Substitutions in a minibinder and their predicted effects

The target is an Immunity protein 63 domain-containing protein from Actinoplanes.

Target sequence: MFKRDAGPSALEREIRRLGALIGAEESDLVSFEHRDGGRPCVAVDEDGVYRWWVTERGRELEHRETRDRDEILYWSLAYTTWTMGGAWALRHPVAGEEQRVARWRKQFELLGVLNPDWPSRCRAELITKLSPAHLPEGGIPPADDRRD

Starting binder sequence: MKLNFNDDELYEYVNEQLRKALEENGEFTEEIAEGVQERLLDEAEELGVFVFDVFFTVREVADIIMEELQ

Folding the sequences together gives this model.
């Protein structure tokens, strides 16, 4: 035995745990190693700084850093739930409703399983980016937990 | 001085560009979608949008178009 592998970081273990709670597959998760192609990557350095970044064909599309564990978890699971929501919406089309609406509805539902504050945060962020004068057909879904 | 594209304006523009590519090529493949993506990533500064938003909007709309064609 030359060198023991460093086991998965606490960050990786927690992201995998949260993903499992909502049925995420490996391909729905962020990457824990650098990977080109648009899949977000996450890491933590020796100083406890969390990093989240996306590259495509060598171009950095986005990068974020934080010391706040809840922030890196939110960014990571917002990606996972957006991906899962998209797959859901493709399989469950609704006449008279844009695919985006079904995607967001499912995303908020999944986020709510993980953290009760995340759906409303994600929805508020979405609203700031949309035009109030022109909304998708079907509207913006509520962030509330489904408790029927 | 004009307002930057918001997310809805970007979505509609991306949808228009991808469907135009489908119409012009008579088919819609990953290679065609990636070609449109590359052009739109190069336009991002002019449109006033982040490249991150362009990339994920293209992937979302391309997935929708591909599903429609199955």
């Amino acid at each position: 035995m030359f060198k023991r592998d460093a086991g998965p970081s606490a960050l990786e273990r927690e992201i995998r745990r949260l993903g499992a709670l909502i049925g995420a597959e490996e391909s729905d998760l962020v990457s824990f190693e650098h990977r080109d192609g648009g899949r977000p990557c996450v890491a933590v350095d020796e100083d406890g700084v969390y990093r989240w970044w996306v590259t495509e064909r060598g171009r950095e599309l986005e990068h974020r850093e934080t010391r706040d564990r809840d922030e890196i978890l939110y960014w990571s699971l917002a990606y996972t739930t957006w991906t899962m929501g998209g797959a859901w919406a493709l399989r469950h089309p609704v006449a008279g409703e844009e695919q985006r609406v079904a995607r967001w509805r499912k995303q908020f539902e999944l986020l709510g399983v993980l953290n009760p504050d995340w759906p409303s945060r994600c929805r508020a962020e979405l609203i700031t980016k949309l035009s109030p004068a022109h909304l998708p057909e079907g509207g913006i879904p509520p962030a509330d937990d489904r408790r029927d | 001085m004009k307002l930057n594209f918001n997310d809805d304006e970007l979505y509609e523009y991306v949808n228009e560009q991808l469907r135009k590519a489908l119409e012009e090529n008579g088919e819609f493949t990953e290679e065609i979608a990636e070609g449109v993506q590359e052009r739109l990533l190069d336009e991002a500064e002019e449109l006033g949008v982040f490249v991150f938003d362009v990339f994920f909007t293209v992937r979302e709309v391309a997935d929708i178009i591909m599903e429609e064609l199955q």

Every structure and outcome here is a computed prediction, and none has been measured in the laboratory.

1. Can you tell me whether the F56M/E60Y mutant binds more or less avidly than the starting binder, our initial parent sequence? Prediction: Far less avidly. In the parent's third helix, F56 rests against target V54, Y79 and W82, while binder E60 lies against target W82 and forms a salt bridge with R103. The mutant has no reliable bound structure. It gives up an aromatic ring at one position and a charge at the other, and either loss could be responsible.

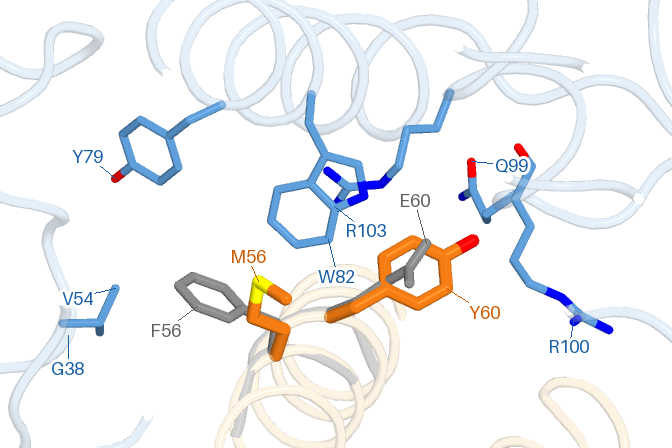
F56M and E60Y overlaid on the parent's pose, with old side chains gray, new ones orange and target residues, including Y79, W82 and R103, blue. Each close-up shows one of several predicted models, with close polar atoms joined by dashes; some don't hold up in repeat predictions, and the text doesn't count them.

2. How do D7W and D63K affect the thermodynamic favourability of binding? Prediction: It falls steeply. Binder D7, in the first helix, touches target K129 and shares a backbone hydrogen bond with it, while binder D63 only grazes target L90. The mutant cannot be placed with confidence, so we cannot tell whether the bulky indole or the charge reversal is at fault.

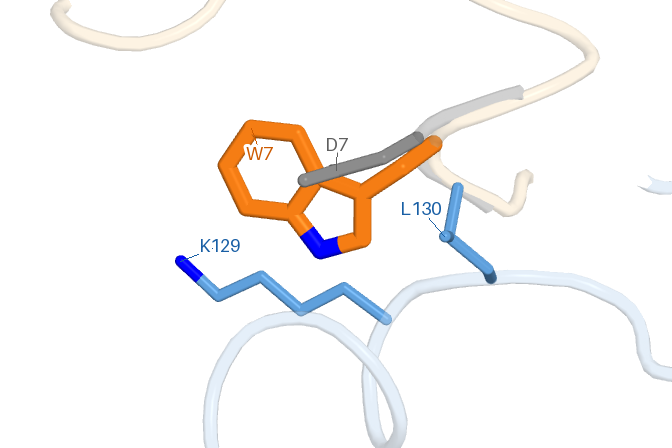
D7W overlaid on the parent's pose, beside target K129 and L130.

3. Suppose we introduce E34Q and E60W. Is binding expected to drop? Prediction: Yes, sharply. Binder E34, in the second helix, pairs with target R57, as binder E60 does with target R103. Neutral replacements cannot keep these salt bridges, which may explain why no convincing complex emerges, though the substitutions are not tested separately.

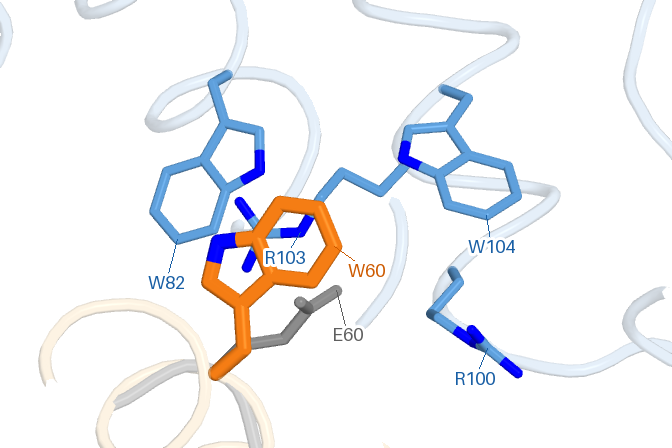
E60W overlaid on the parent's pose, among target W82, R100, R103 and W104.

4. Does F56A make the binder less effective at binding its target? Prediction: Yes, far less effective. Alanine removes the ring that meets target V54, Y79 and W82, and the binding mode becomes uncertain. Because this substitution stands alone, we can infer that filling this largely aromatic patch matters.

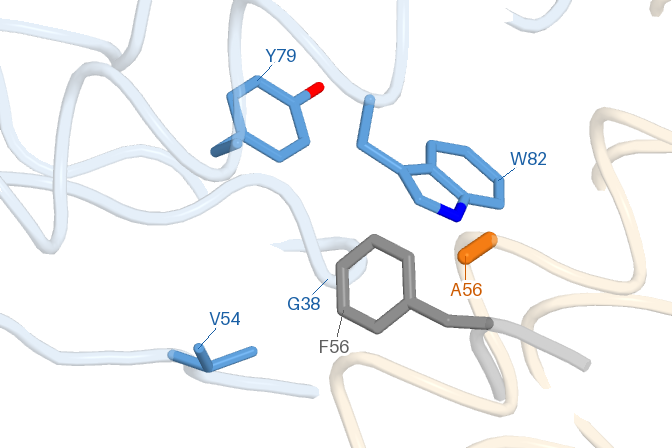
F56A with target G38, V54, Y79 and W82.

5. Would you say the F52Y/I64P mutant binds more or less avidly than the parent sequence? Prediction: Much less avidly. Binder F52 sits against target W52, V54, L61 and E62, and binder I64 against target Q99. The mutant finds no dependable fit. Proline probably disrupts the third helix, since it lacks the amide hydrogen needed for helical bonding, but the added tyrosine hydroxyl could also be costly.

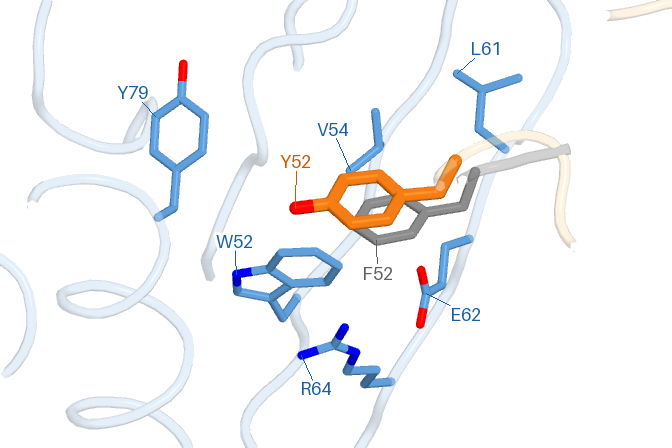
F52Y with target W52, V54, L61 and E62.

6. What does D53N do to the favourability of binding? Prediction: It goes down a long way. Binder D53, in the third helix, only brushes target K129. Asparagine makes no lasting contact, and binder F56 loses touch with target V54. These small changes hardly explain so large an effect, although the acid may supply a useful attraction to the lysine.

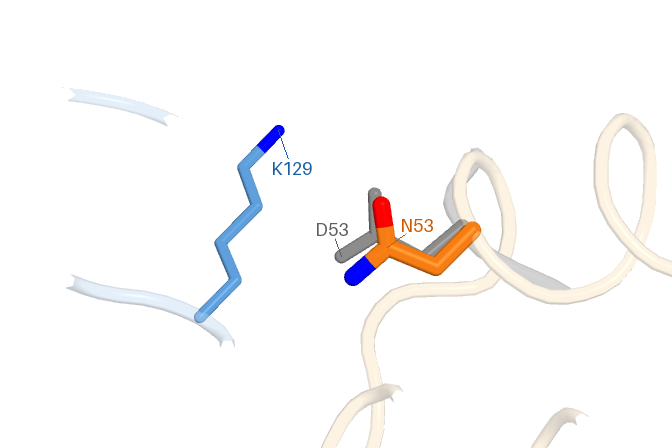
D53N beside target K129.

7. Assume N6I and E38D are introduced. Should binding drop? Prediction: Yes, greatly. Binder N6, in a loop, lies at the fringe of target K129 and S131, while binder E38, in the second helix, forms a salt bridge with target R57. The mutant's placement is unresolved. A shorter acid might reach the arginine less easily, or isoleucine might suit the loop poorly.

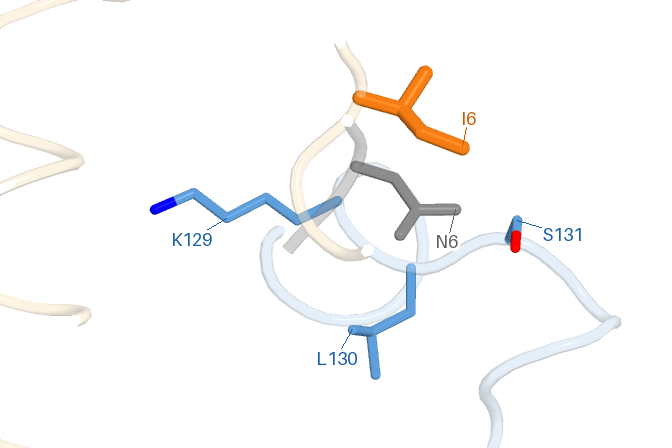
N6I with target K129, L130 and S131.

8. Do Y11L and F56Y render the binder less effective? Prediction: Yes, much less effective. Binder Y11 lies against target R100, and leucine cannot offer an arginine the same aromatic face. F56Y keeps its ring but brings a hydroxyl to the patch formed by target V54, Y79 and W82. With no trustworthy structure for the mutant, either remains a possible cause.

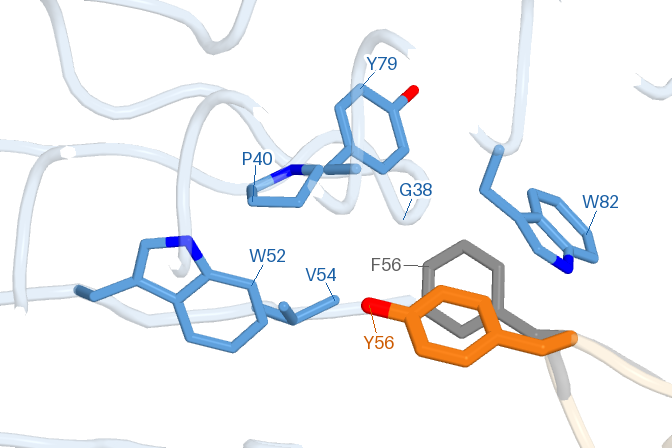
F56Y overlaid on the parent's pose, near target P40, V54, Y79 and W82.

9. Does the N6V/D8E mutant bind more or less avidly than the parent sequence? Prediction: Far less avidly. Binder D8, in the first helix, makes a salt bridge with target R100. Glutamate preserves the charge, yet no clear bound arrangement appears. Its extra length may spoil the geometry, or the branched valine may disturb the binder loop near target K129 and S131.

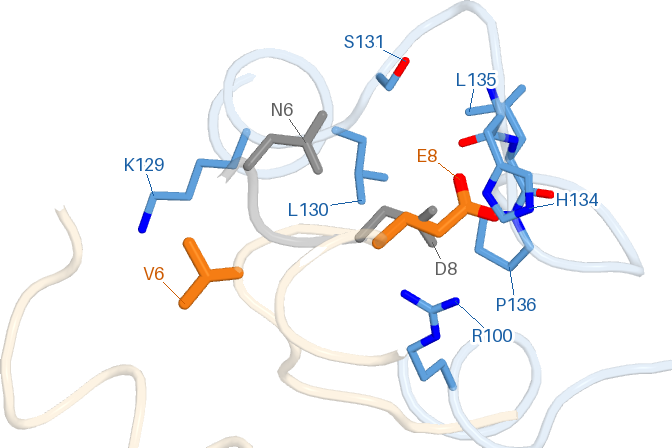
D8E and N6V overlaid on the parent's pose, near target R100, K129, L130 and S131.

10. How is the favourability of binding affected by D8T alone? Prediction: It drops substantially. Threonine cannot form the salt bridge with target R100, and the binder no longer settles into a definite position. Taken with the previous mutant, this suggests that aspartate suits the site through its charge and possibly its length.

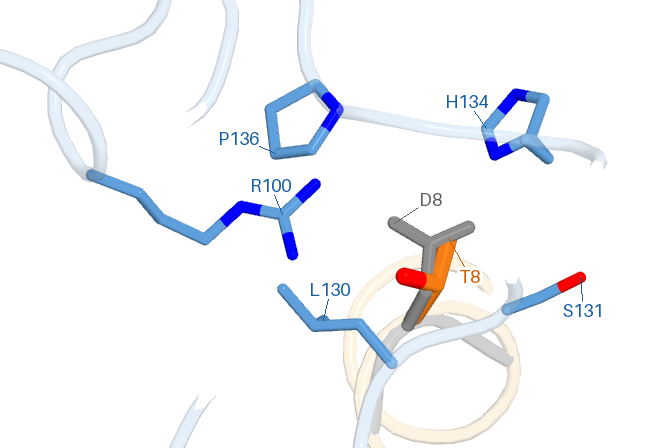
D8T overlaid on the parent's pose, near target R100, L130 and H134.

11. Imagine we introduce V51K. Is binding expected to drop? Prediction: No, it rises. In the third helix, lysine keeps valine's contact with target L61, despite bringing a positive charge near target R59. Binder E38 gains a salt bridge with that arginine, and binder F56 trades contact with target V54 for P40. The benefit may therefore be indirect, and the F56 contact with V54 appears dispensable. V51K is carried into the parent sequence.

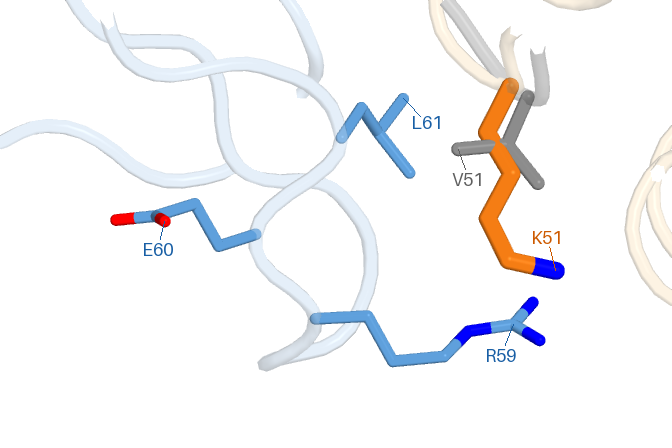
V51K with target R59, E60 and L61.

12. Do E38Y and L41Y leave the binder less effective than this parent? Prediction: Yes, far less effective. Binder E38 now bridges target R57 and R59, albeit close to the like charge of target E56, and binder L41 skims target E56, R59 and L61. The mutant yields no credible complex. Lost charge pairing and crowding by the rings are both plausible reasons.

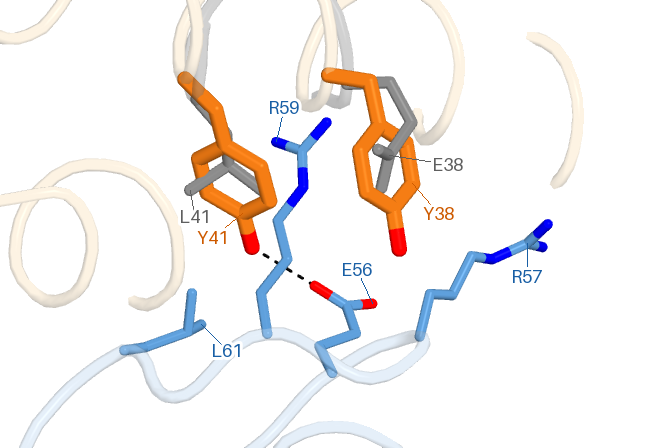
E38Y and L41Y with target E56, R57, R59 and L61.

13. Can you say whether the Q37L mutant binds more or less avidly than the parent sequence? Prediction: Much less avidly. Binder Q37, in the second helix, hydrogen-bonds to target E56. Leucine cannot do so, and it may also put a nonpolar group uncomfortably near the carboxylate. The mutant's position is too uncertain to show that the lost bond itself is the cause.

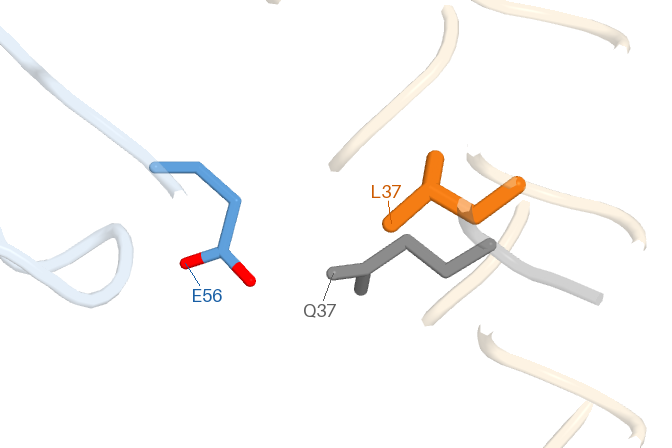
Q37L beside target E56.

14. What happens to the favourability of binding with N6T and E38M? Prediction: It decreases greatly. Binder T6 now rests on target S131, and binder M38 still touches target R57 but has no salt bridges to R57 or R59. Flexible methionine may offer too little in return for those bridges, although the loop substitution could equally be responsible.

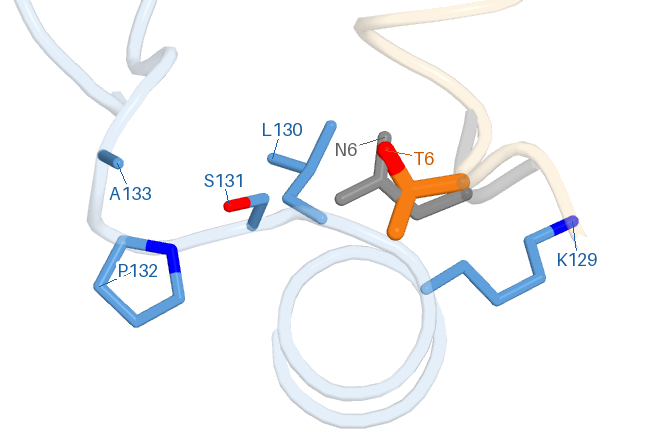
N6T with target K129, L130, S131 and P132.

15. Suppose E38D and I64L are made together. Does binding drop? Prediction: Yes, by a wide margin. Binder D38 keeps the salt bridge with target R57 but loses the one with target R59, while binder L64 meets target Q99 as isoleucine does. The acid's shorter reach is the visible difference, but we cannot exclude a cost from the altered shape at position 64.

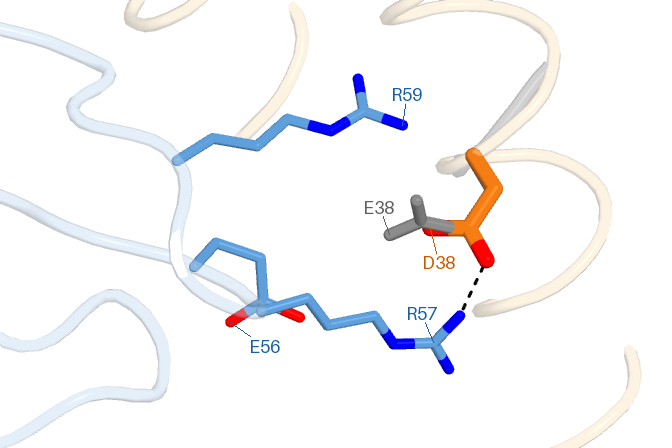
E38D with target E56, R57 and R59.

16. Do F52V and E67H make the binder less effective? Prediction: No, more effective. Binder V52 retains contact with target L61 and E62 and adds V54. Binder H67, late in the third helix, stays against target L90 and gains a hydrogen bond to its backbone. Binder L41 also settles onto target L61. The smaller valine may allow a closer fit to the target's strands, but neither substitution can take sole credit. Both join V51K in the parent sequence.

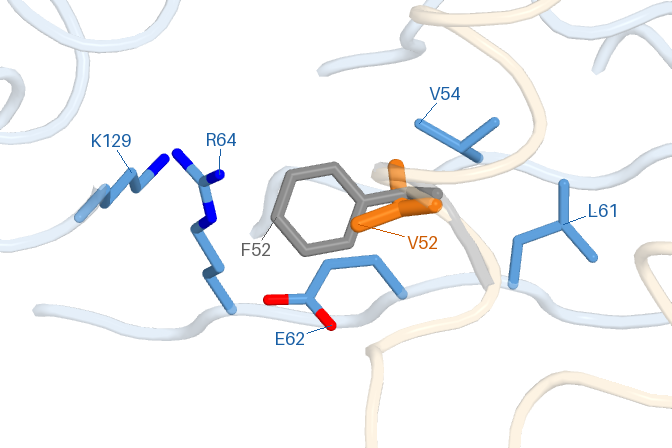
F52V with target V54, L61 and E62.

17. Would you expect the E38Q/E60Y mutant to bind more or less avidly than this parent? Prediction: Far less avidly. Binder Q38 hydrogen-bonds to target E56 and R59. Binder Y60 lies against target W82, Q99, R100 and R103 and hydrogen-bonds to the backbone of Q99 and R100. Elsewhere, binder D8 reaches target L130, while binder L41 leaves target L61. Both glutamates' salt bridges are gone, and the new contacts apparently fail to compensate.

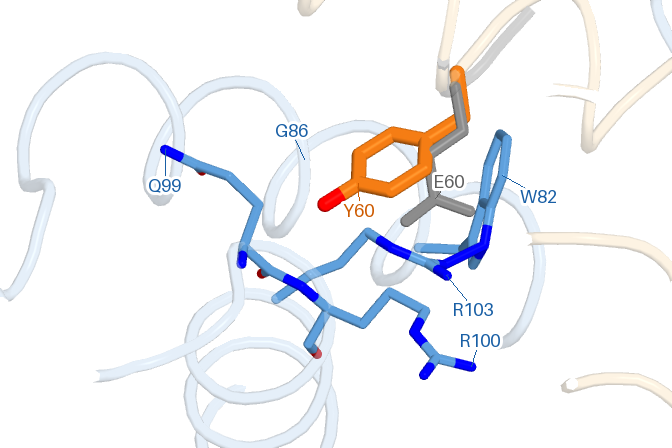
E60Y with target W82, Q99, R100 and R103.

18. How do D7Y and E38I affect the thermodynamic favourability of binding? Prediction: It goes up. Binder Y7 keeps the backbone hydrogen bond with target K129 and extends its packing to L126 and L130. Binder I38 rests on target R57, giving up the salt bridges but also the repulsion from target E56. The binder's own R59 gains hydrogen bonds to target Y79 and T83, while binder Q37 loses its bond to target E56. Neither that bond nor an acid at position 38 seems essential here. Added nonpolar packing may explain the gain, though the substitutions are not separated. Both are kept.

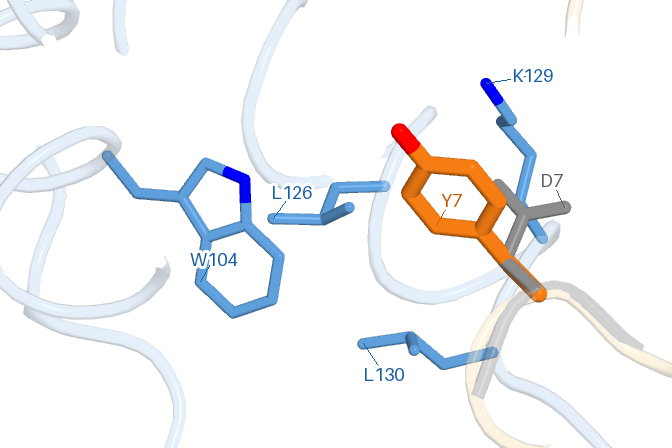
D7Y with target W104, L126, K129 and L130.

The best design overall carries D7Y, E38I, V51K, F52V and E67H, and is predicted to bind far better than the starting binder, with a confidently modelled interface.

Final sequence: MKLNFNYDELYEYVNEQLRKALEENGEFTEEIAEGVQIRLLDEAEELGVFKVDVFFTVREVADIIMHELQ

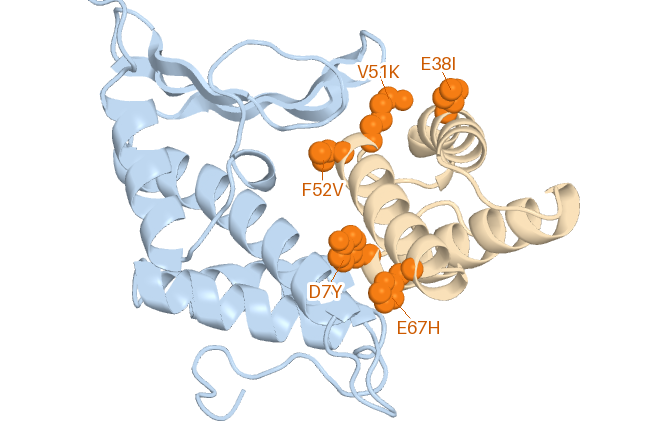
The whole final complex, with the target pale blue, the binder pale orange and side chains that differ from the start as orange spheres.

What, then, does this target want from a binder? The predictions favor phenylalanine at binder position 56 against target P40, Y79 and W82, aspartate at 8 for target R100, glutamine at 37, and aspartate at 53, which pairs with target K129 in the final model. They also prefer lysine to valine at 51, beside target L61. Each of these preferences rests on a single substitution.

On the less direct evidence of paired substitutions, they favor glutamates at binder positions 60 and 34 for target R103 and R57, tyrosine at 7 against target L126 and L130, compact nonpolar side chains at 38 and 52, and histidine at 67 to reach the backbone of target L90.

They argue against shrinking binder F56, neutralizing D8 or D53, or replacing Q37 with leucine. More tentatively, they discourage aromatic residues at 60, proline in the third helix and beta-branched replacements for binder N6.